User: How does this nanobody sit on its target, a DUF1127 domain-containing protein from Rhodobacteraceae bacterium HTCC2150?

Target: MTYVNLTQTQNGFLANLMDTLSSTFAKIGQDLIKKRMYRITVKELSALSGSELADLGIHRAQIRSIAYEGAYGAE

Starting nanobody: EVQLVESGGGLVQTGDSLRLSCAASGSTDIHVLMAWFRQAPGKQRELVARVDIFGYTNYADFAKVRFTISRDTAKQTVYLQMSSLRPEDTAVYYCAVIAGGTLYWGQGTQVTVSS

This is the structural model for those sequences.
């Protein structure tokens, strides 16, 4: 019956390893997406006129903090 | 060129709820920010709420309790849930989006709240 225990242990270990690798890869992917979206948000808000930003309740000095809060604030 | 189509407006009574929708089409650009504005007769257009691509929101003071903005990025649609409506909420509600560094506006949808 030793073989049954080894098989169960190996399957459980492999499943845990696969879960760990999957979650690590997902985290790296999320970080890259957040960085890209941060950069795009800064670029596109910076392209607006002062009156357009004022309509949105945004001062030009706030653009980077708003983009950072959006991309990283919930972490 | 982004095209915005608002819907969900109408005539309601004080205390009612409405949900406004705005679908964006005609662009493959990421919509970094979507927003709702309103303009009452004889008044300047004012921000109601905005939401970014990650779902973070900002509300005008009058909207913080009674209104909720949300977006569906897959459908390129922004929503405004309005609750406990009052006659002073009567206005044309416009959606707006930022895409490709440009601010685009919808045609507006009328909301009328009777006493």
């Amino acid at each position: 019956m030793t073989y049954v225990n080894l098989t169960q242990t190996q399957n459980g270990f492999l499943a845990n390893l696969m879960d760990t690798l999957s979650s690590t890869f997902a985290k790296i992917g999320q970080d890259l997406i957040k960085k890209r979206m941060y950069r795009i948000t800064v670029k596109e808000l910076s392209a607006l006129s002062g009156s357009e930003l004022a309509d949105l309740g945004i001062h030009r000095a706030q653009i980077r903090s708003i983009a950072y809060e959006g991309a990283y604030g919930a972490e | 060129e982004v095209q915005l189509v608002e819907s969900g407006g109408g005539l309601v009574q004080t205390g009612d709820s409405l949900r406004l929708s705005c679908a964006a089409s005609g662009s493959t650009d990421i919509h970094v920010l979507m927003a709702w504005f309103r303009q009452a007769p004889g008044k300047q257009r004012e921000l109601v709420a905005r939401v970014d691509i990650f779902g973070y929101t900002n509300y005008a003071d009058f909207a913080k309790v009674r209104f909720t903005i949300s977006r569906d990025t897959a459908k390129q649609t922004v929503y405004l849930q309005m609750s406990s409506l009052r006659p002073e909420d009567t206005a044309v509600y416009y959606c707006a989006v930022i895409a490709g560094g440009t601010l685009y506006w919808g045609q507006g949808t009328q909301v009328t709240v009777s006493s």

Model: All structures and outcomes here are computed predictions, and real binding may differ. Numbering runs sequentially along each chain, without an antibody scheme.

The binder covers a mostly helical surface. In CDR1, I30 rests on target M37, and V32 on target T41 and E44. In CDR2, F54 lies against target K34, M37, G70 and A71, Y56 meets target G70, and R50 touches target I58 while hydrogen bonding to the target's L56 backbone. Framework F37 and L47 also contact target L56, with F37 reaching target D55. In CDR3, the G100 and G101 backbones hydrogen bond to target E44, I98 meets target L48, and L103 meets target E52.

User: Would the binder bind better or worse after D52→P/I53→T?

Model: Worse, by prediction. In CDR2, D52 only grazes target G70, and I53 target M37. The variant has no reliable pose. Proline may constrain the loop, or threonine may be too polar beside methionine. The start remains the working design.

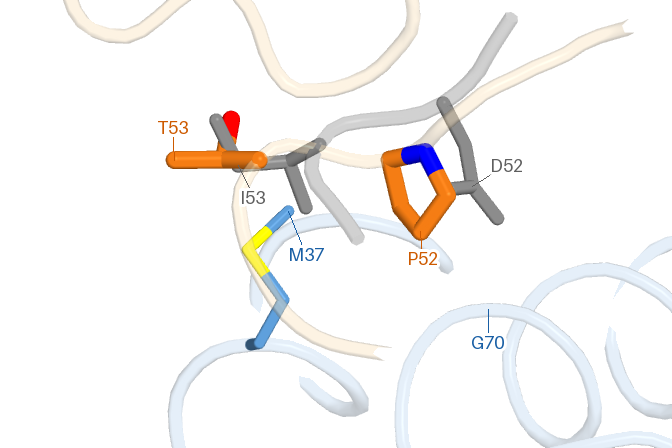
D52→P/I53→T near target M37 and G70, with old side chains gray, new ones orange and target residues blue. Each close-up shows one of several predicted models, with close polar atoms joined by dashes; some don't hold up in repeat predictions, and the text doesn't count them.

User: Does the A99→L/G101→T variant bind less well than the working design?

Model: Yes, it is expected to. In CDR3, A99 brushes target E44, and the G101 backbone bonds to it. With both enlarged, the binder cannot be placed with confidence, perhaps because the loop changes shape.

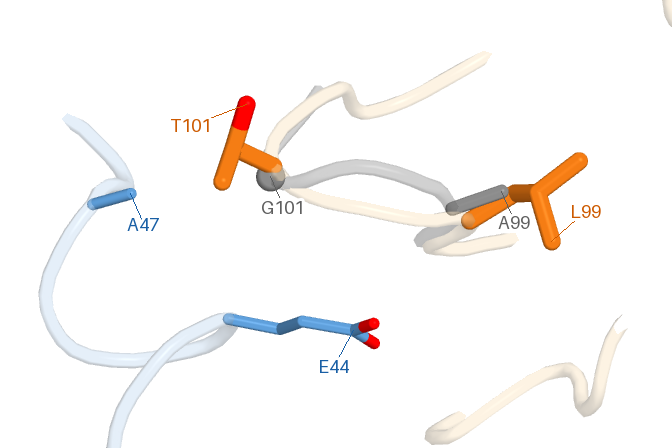
A99→L/G101→T beside target E44 and A47.

User: Estimate whether R50→Y improves, impairs or maintains binding.

Model: It likely maintains predicted binding. At this CDR2 position, tyrosine keeps the contact with target I58 but loses the hydrogen bond to the target's L56 backbone. That bond seems dispensable when a ring supplies packing. R50 stays.

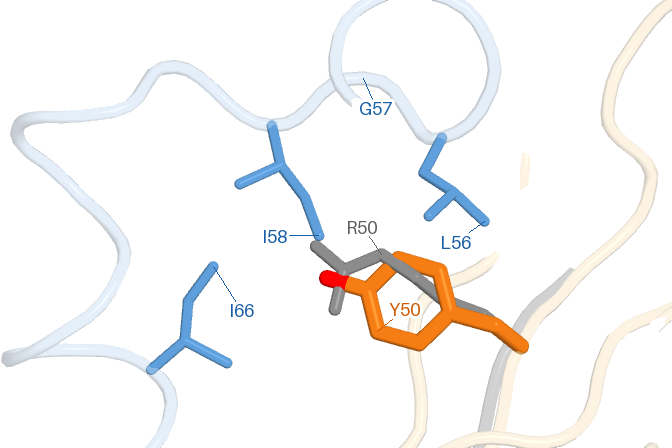
R50→Y with target L56, G57, I58 and I66.

User: Would the nanobody bind better or worse after Y56→I?

Model: Better, in the prediction. This CDR2 tyrosine lies against target G70, which isoleucine hardly reaches, and binder F54 loses target K34. The contacts don't explain the gain, though a smaller side chain may let the loop settle more comfortably. I56 enters the working design.

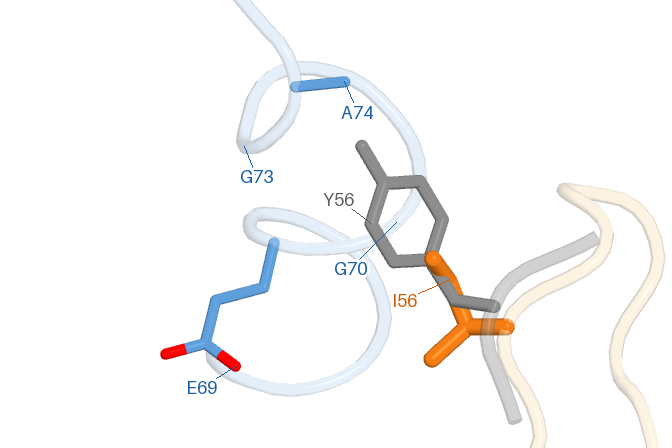
Y56→I near target E69, G70, G73 and A74.

User: Does I98→V/G101→R bind less well than that design?

Model: No, it is predicted to bind about as well. In CDR3, V98 keeps target L48 and adds target E44. R101 retains the backbone bond to E44 and reaches target K43 and A47, but brings its positive charge near that lysine. Packing and repulsion may offset each other. Neither mutation is kept from this variant.

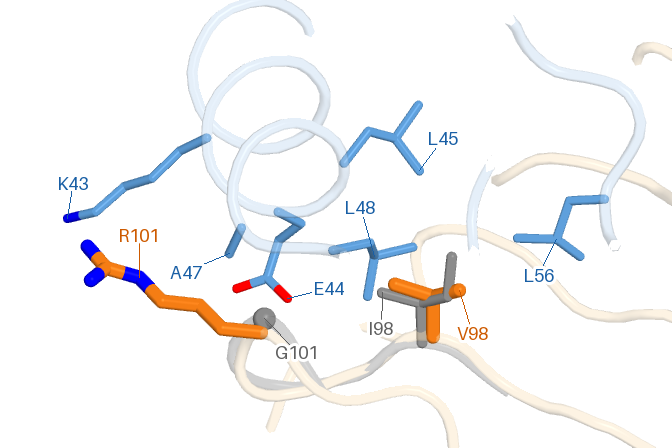
I98→V/G101→R among target K43, E44, A47 and L48.

User: Does T57→K/N58→L improve, impair or maintain binding?

Model: It likely improves predicted binding. Neither CDR2 position contacts the target consistently, before or after, but binder F54 gains target T41. The effect may be indirect, through the loop's placement. Both mutations join the working design.

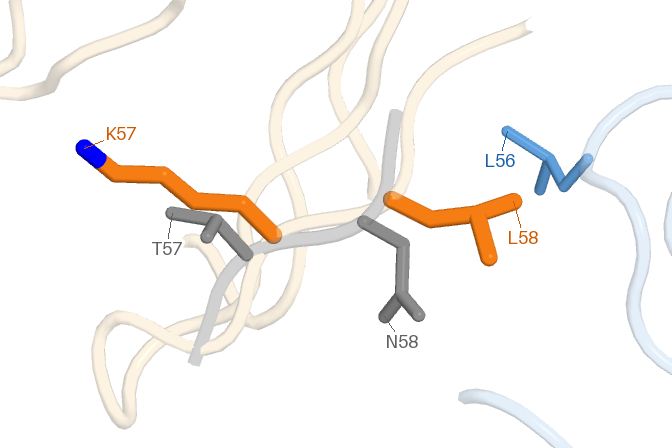
T57→K/N58→L with target L56.

User: Is binding better or worse after I53→V/G101→R?

Model: It is expected to be better. In CDR2, I53 only skims target M37 and T41, whereas V53 packs against M37. In CDR3, R101 keeps the backbone bond to target E44 and lays its long chain against target K43 and A47, this time without an evident charge conflict. Either could help, and both are carried forward.

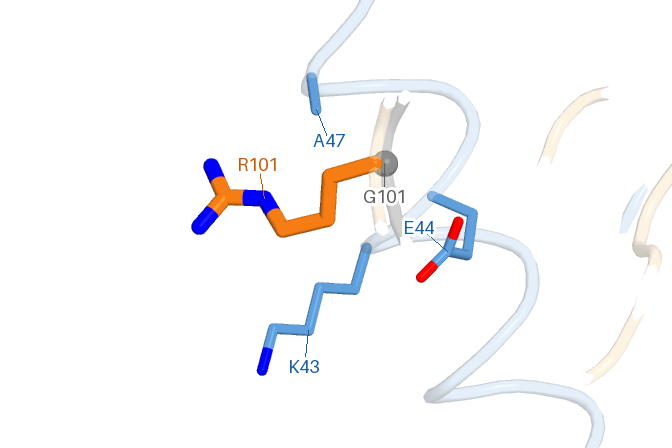
G101→R beside target K43, E44 and A47.

User: Does F54→Y/R101→H bind less well than the updated working design?

Model: Yes, far less well by prediction. F54 spans target M37, T41, G70 and A71. Tyrosine adds hydrogen bonds to target T41 and the backbones of target M37 and Y38, while binder V32 loses T41. H101 keeps arginine's partners. The new bonds may not repay the cost of burying a hydroxyl, but histidine could also be responsible.

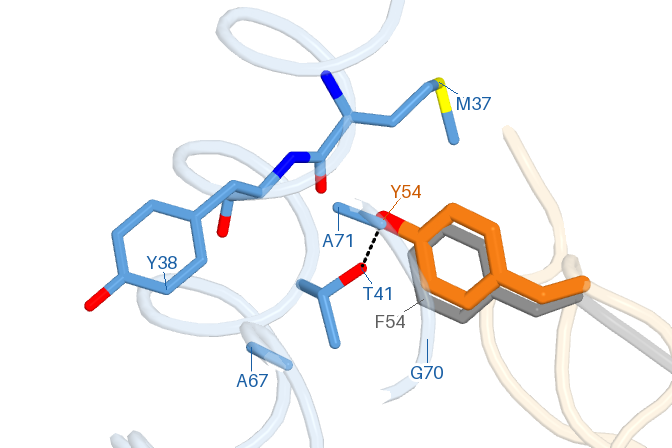
F54→Y among target M37, Y38, T41, G70 and A71.

User: What is your estimate for F54→Q alone?

Model: It likely impairs predicted binding. Of the ring's partners, glutamine keeps only target G70. Binder I56 gains target E69, but V32 loses target T41. A flexible polar chain seems a poor substitute for a ring bridging helical surfaces.

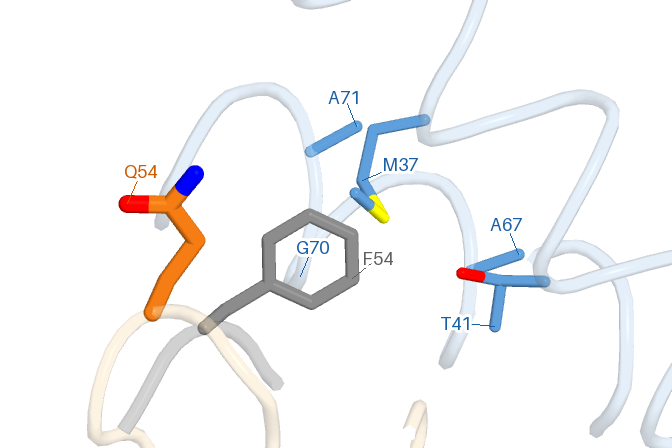
F54→Q with target M37, T41, G70 and A71.

User: Would I56→Y/R101→G bind better or worse?

Model: Much worse, according to the prediction. Y56 packs on target E69 and G70, which isoleucine only grazes, and bonds to the E69 backbone. G101 gives up the packing on target K43 and A47 and the bond to target E44, and binder I98 loses a contact with target L56. Both reversions may contribute, as isoleucine already outperforms tyrosine at 56 on its own.

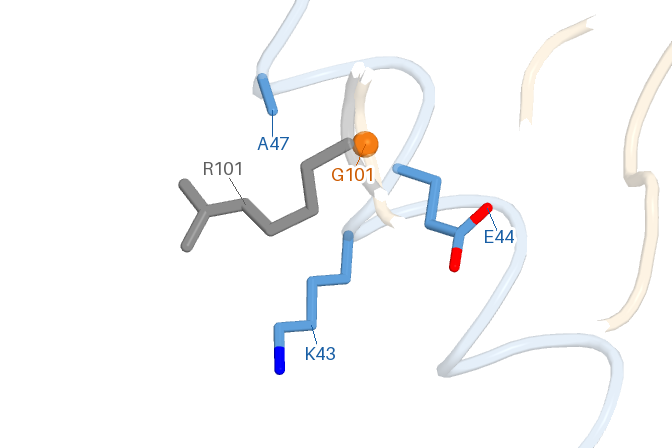
R101→G near target K43, E44 and A47.

User: Does F54→L bind less well than the working design?

Model: Yes, its predicted binding is far weaker. No dependable pose emerges once the ring between target M37 and G70 is replaced. Leucine is also hydrophobic, so phenylalanine's size and flat shape probably matter.

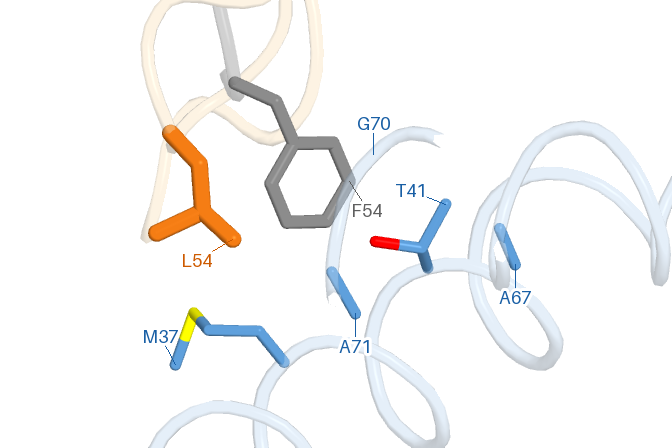
F54→L with target M37, T41, G70 and A71.

User: Estimate the effect of L58→V.

Model: It likely maintains predicted binding. Binder L58 lightly touches target L56. Valine has no lasting contact, and binder I98 also loses target L56, apparently at little cost. L58 stays.

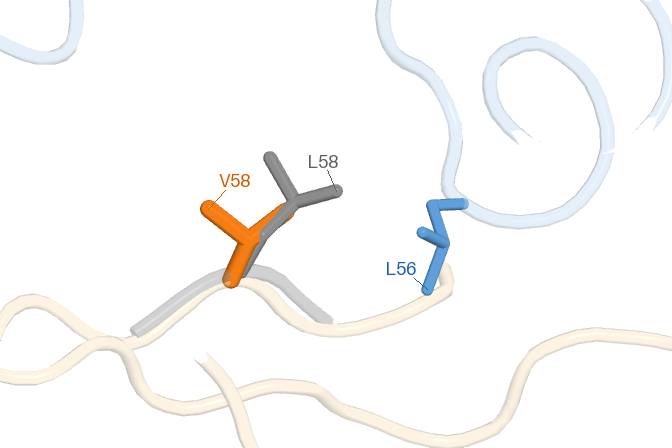
L58→V near target L56.

User: Would L103→H be better or worse?

Model: Far worse, as modelled. This CDR3 leucine packs against target E52. Histidine keeps that contact and adds a hydrogen bond to it, while binder L33 gains target L56 and V32 loses target T41. The site may prefer nonpolar packing, despite the glutamate's charge.

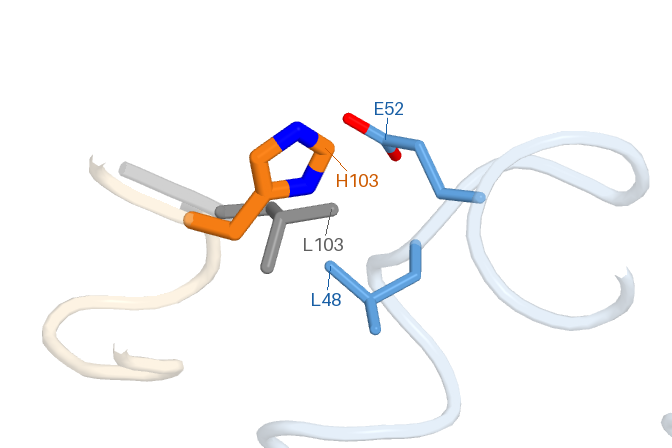
L103→H beside target L48 and E52.

User: Does R50→M/F54→Y bind less well than the working design?

Model: Yes, it is expected to bind much less well. Its pose is too uncertain to read contacts from. Methionine cannot make arginine's side-chain bond to the target's L56 backbone, and tyrosine adds a hydroxyl near target M37 and T41. Both Y54 variants fare badly, but neither isolates that mutation.

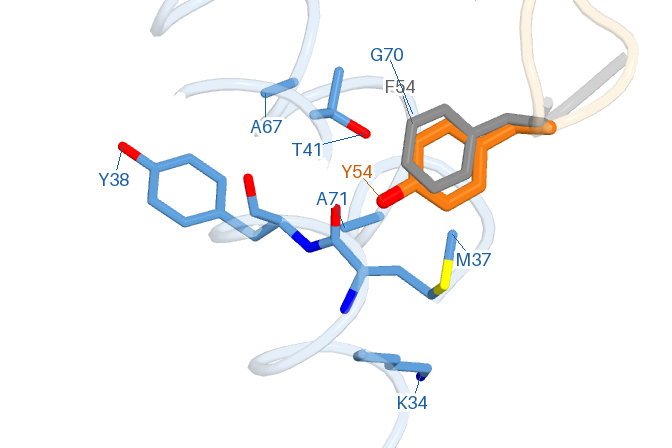
F54→Y, with the variant laid onto the earlier design's pose, near target M37, Y38, T41 and G70.

User: Estimate whether D52→E/L103→W improves, impairs or maintains binding.

Model: It likely impairs predicted binding severely. Binder D52 just reaches target I66, and L103 rests on target E52. With both enlarged, no trustworthy pose remains. Crowding at either site is plausible.

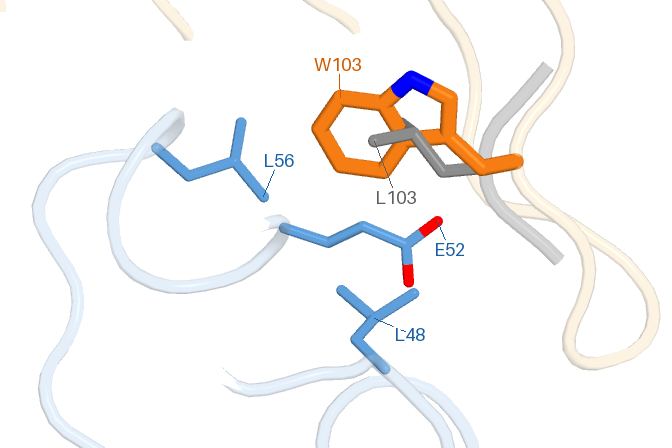
L103→W with target L48, E52 and L56.

User: Would the binder do better or worse with L103→V?

Model: Worse, the prediction suggests. Valine keeps target E52 and adds target L48, but binder V32 loses target T41. The shorter side chain may shift how the binder sits, so a new local contact need not be a net gain.

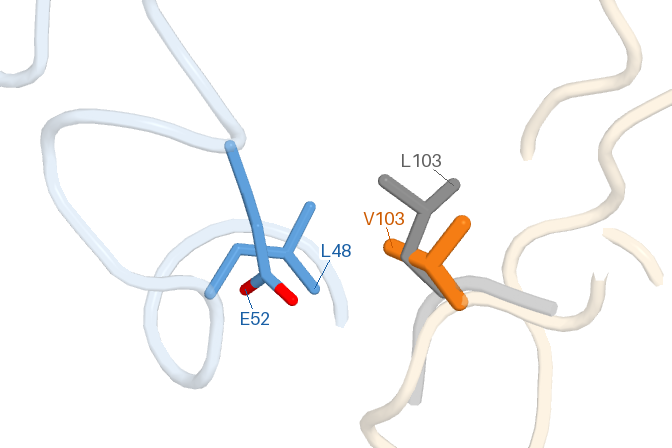
L103→V beside target L48 and E52.

User: Does I30→M/F54→V bind less well than the working design?

Model: Yes, modelled binding drops sharply. In CDR1, M30 trades target M37 for I40. V54 keeps target G70 and gains A74, but lets go of M37, T41 and A71. Binder I56 and R101 add packing on target E69 and E44, respectively, which apparently cannot offset both mutated positions leaving M37.

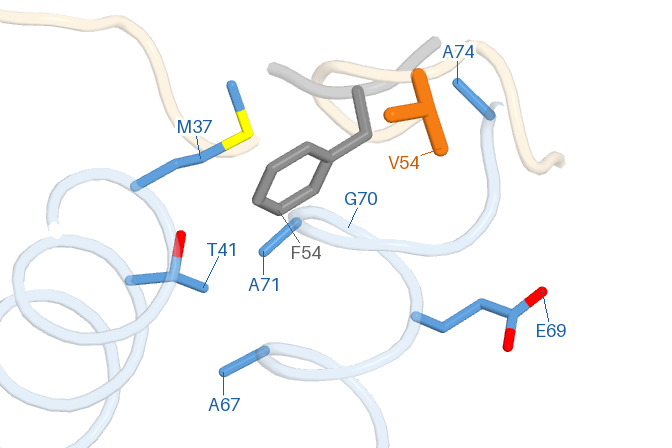
F54→V among target M37, T41, G70, A71 and A74.

User: Does L58→A improve, impair or maintain binding?

Model: It likely impairs predicted binding. Alanine loses the light touch on target L56, and binder I98 loses that residue too. The tolerated valine does the same, so contacts don't explain the difference. Some bulk here may support CDR2.

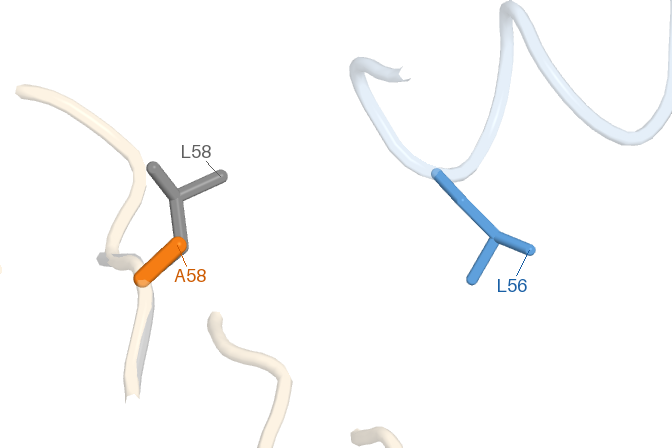
L58→A near target L56.

User: Would binding be better or worse after F54→M/R101→T?

Model: Far worse, by prediction. M54 keeps only target G70. T101 keeps target A47 but loses K43 and the backbone bond to E44, and binder I98 loses target L56. Both loops lose contact, so the damage may be shared.

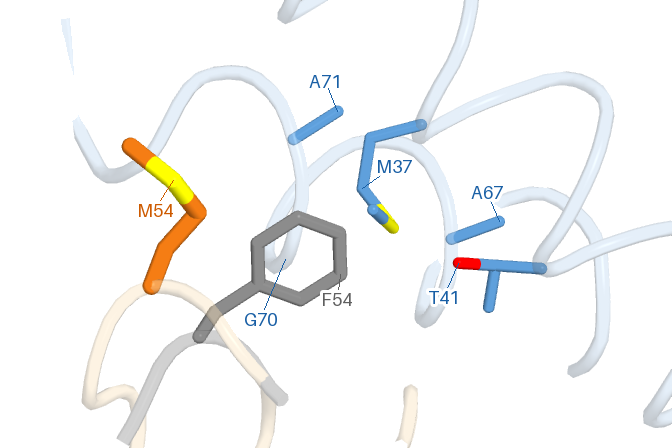
F54→M with target M37, T41, G70 and A71.

User: Which design is best overall, and what does this target want?

Model: The best carries I53→V/Y56→I/T57→K/N58→L/G101→R. It is predicted to bind far better than the start, with moderate confidence in its interface.

Final nanobody: EVQLVESGGGLVQTGDSLRLSCAASGSTDIHVLMAWFRQAPGKQRELVARVDVFGIKLYADFAKVRFTISRDTAKQTVYLQMSSLRPEDTAVYYCAVIAGRTLYWGQGTQVTVSS

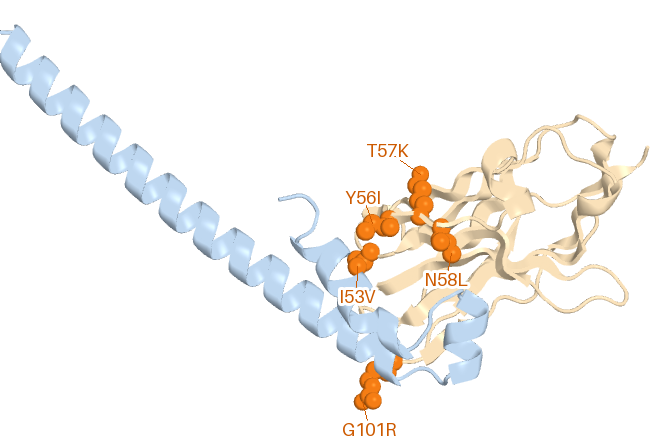
The final complex, with the target pale blue, the binder pale orange and side chains that differ from the start as orange spheres.

The predictions favor phenylalanine at binder position 54, bridging target M37, T41, G70 and A71, with nonpolar I30, V32 and V53 along the M37 to E44 stretch. They prefer isoleucine to tyrosine at binder 56, and leucine or valine to alanine at 58.

In CDR3, they favor backbone bonds from G100 and R101 to target E44, arginine's reach to target K43 and A47, and leucine at 103 against target E52. Binder F37, L47, R50 and I98 surround target L56, and framework R45 forms a salt bridge with target D55, though F37, L47 and R45 are untested.

The predictions argue against replacing F54, making 103 polar or smaller, and trading nonpolar fit for hydrogen bonds, since several variants gain such bonds yet are expected to bind much worse.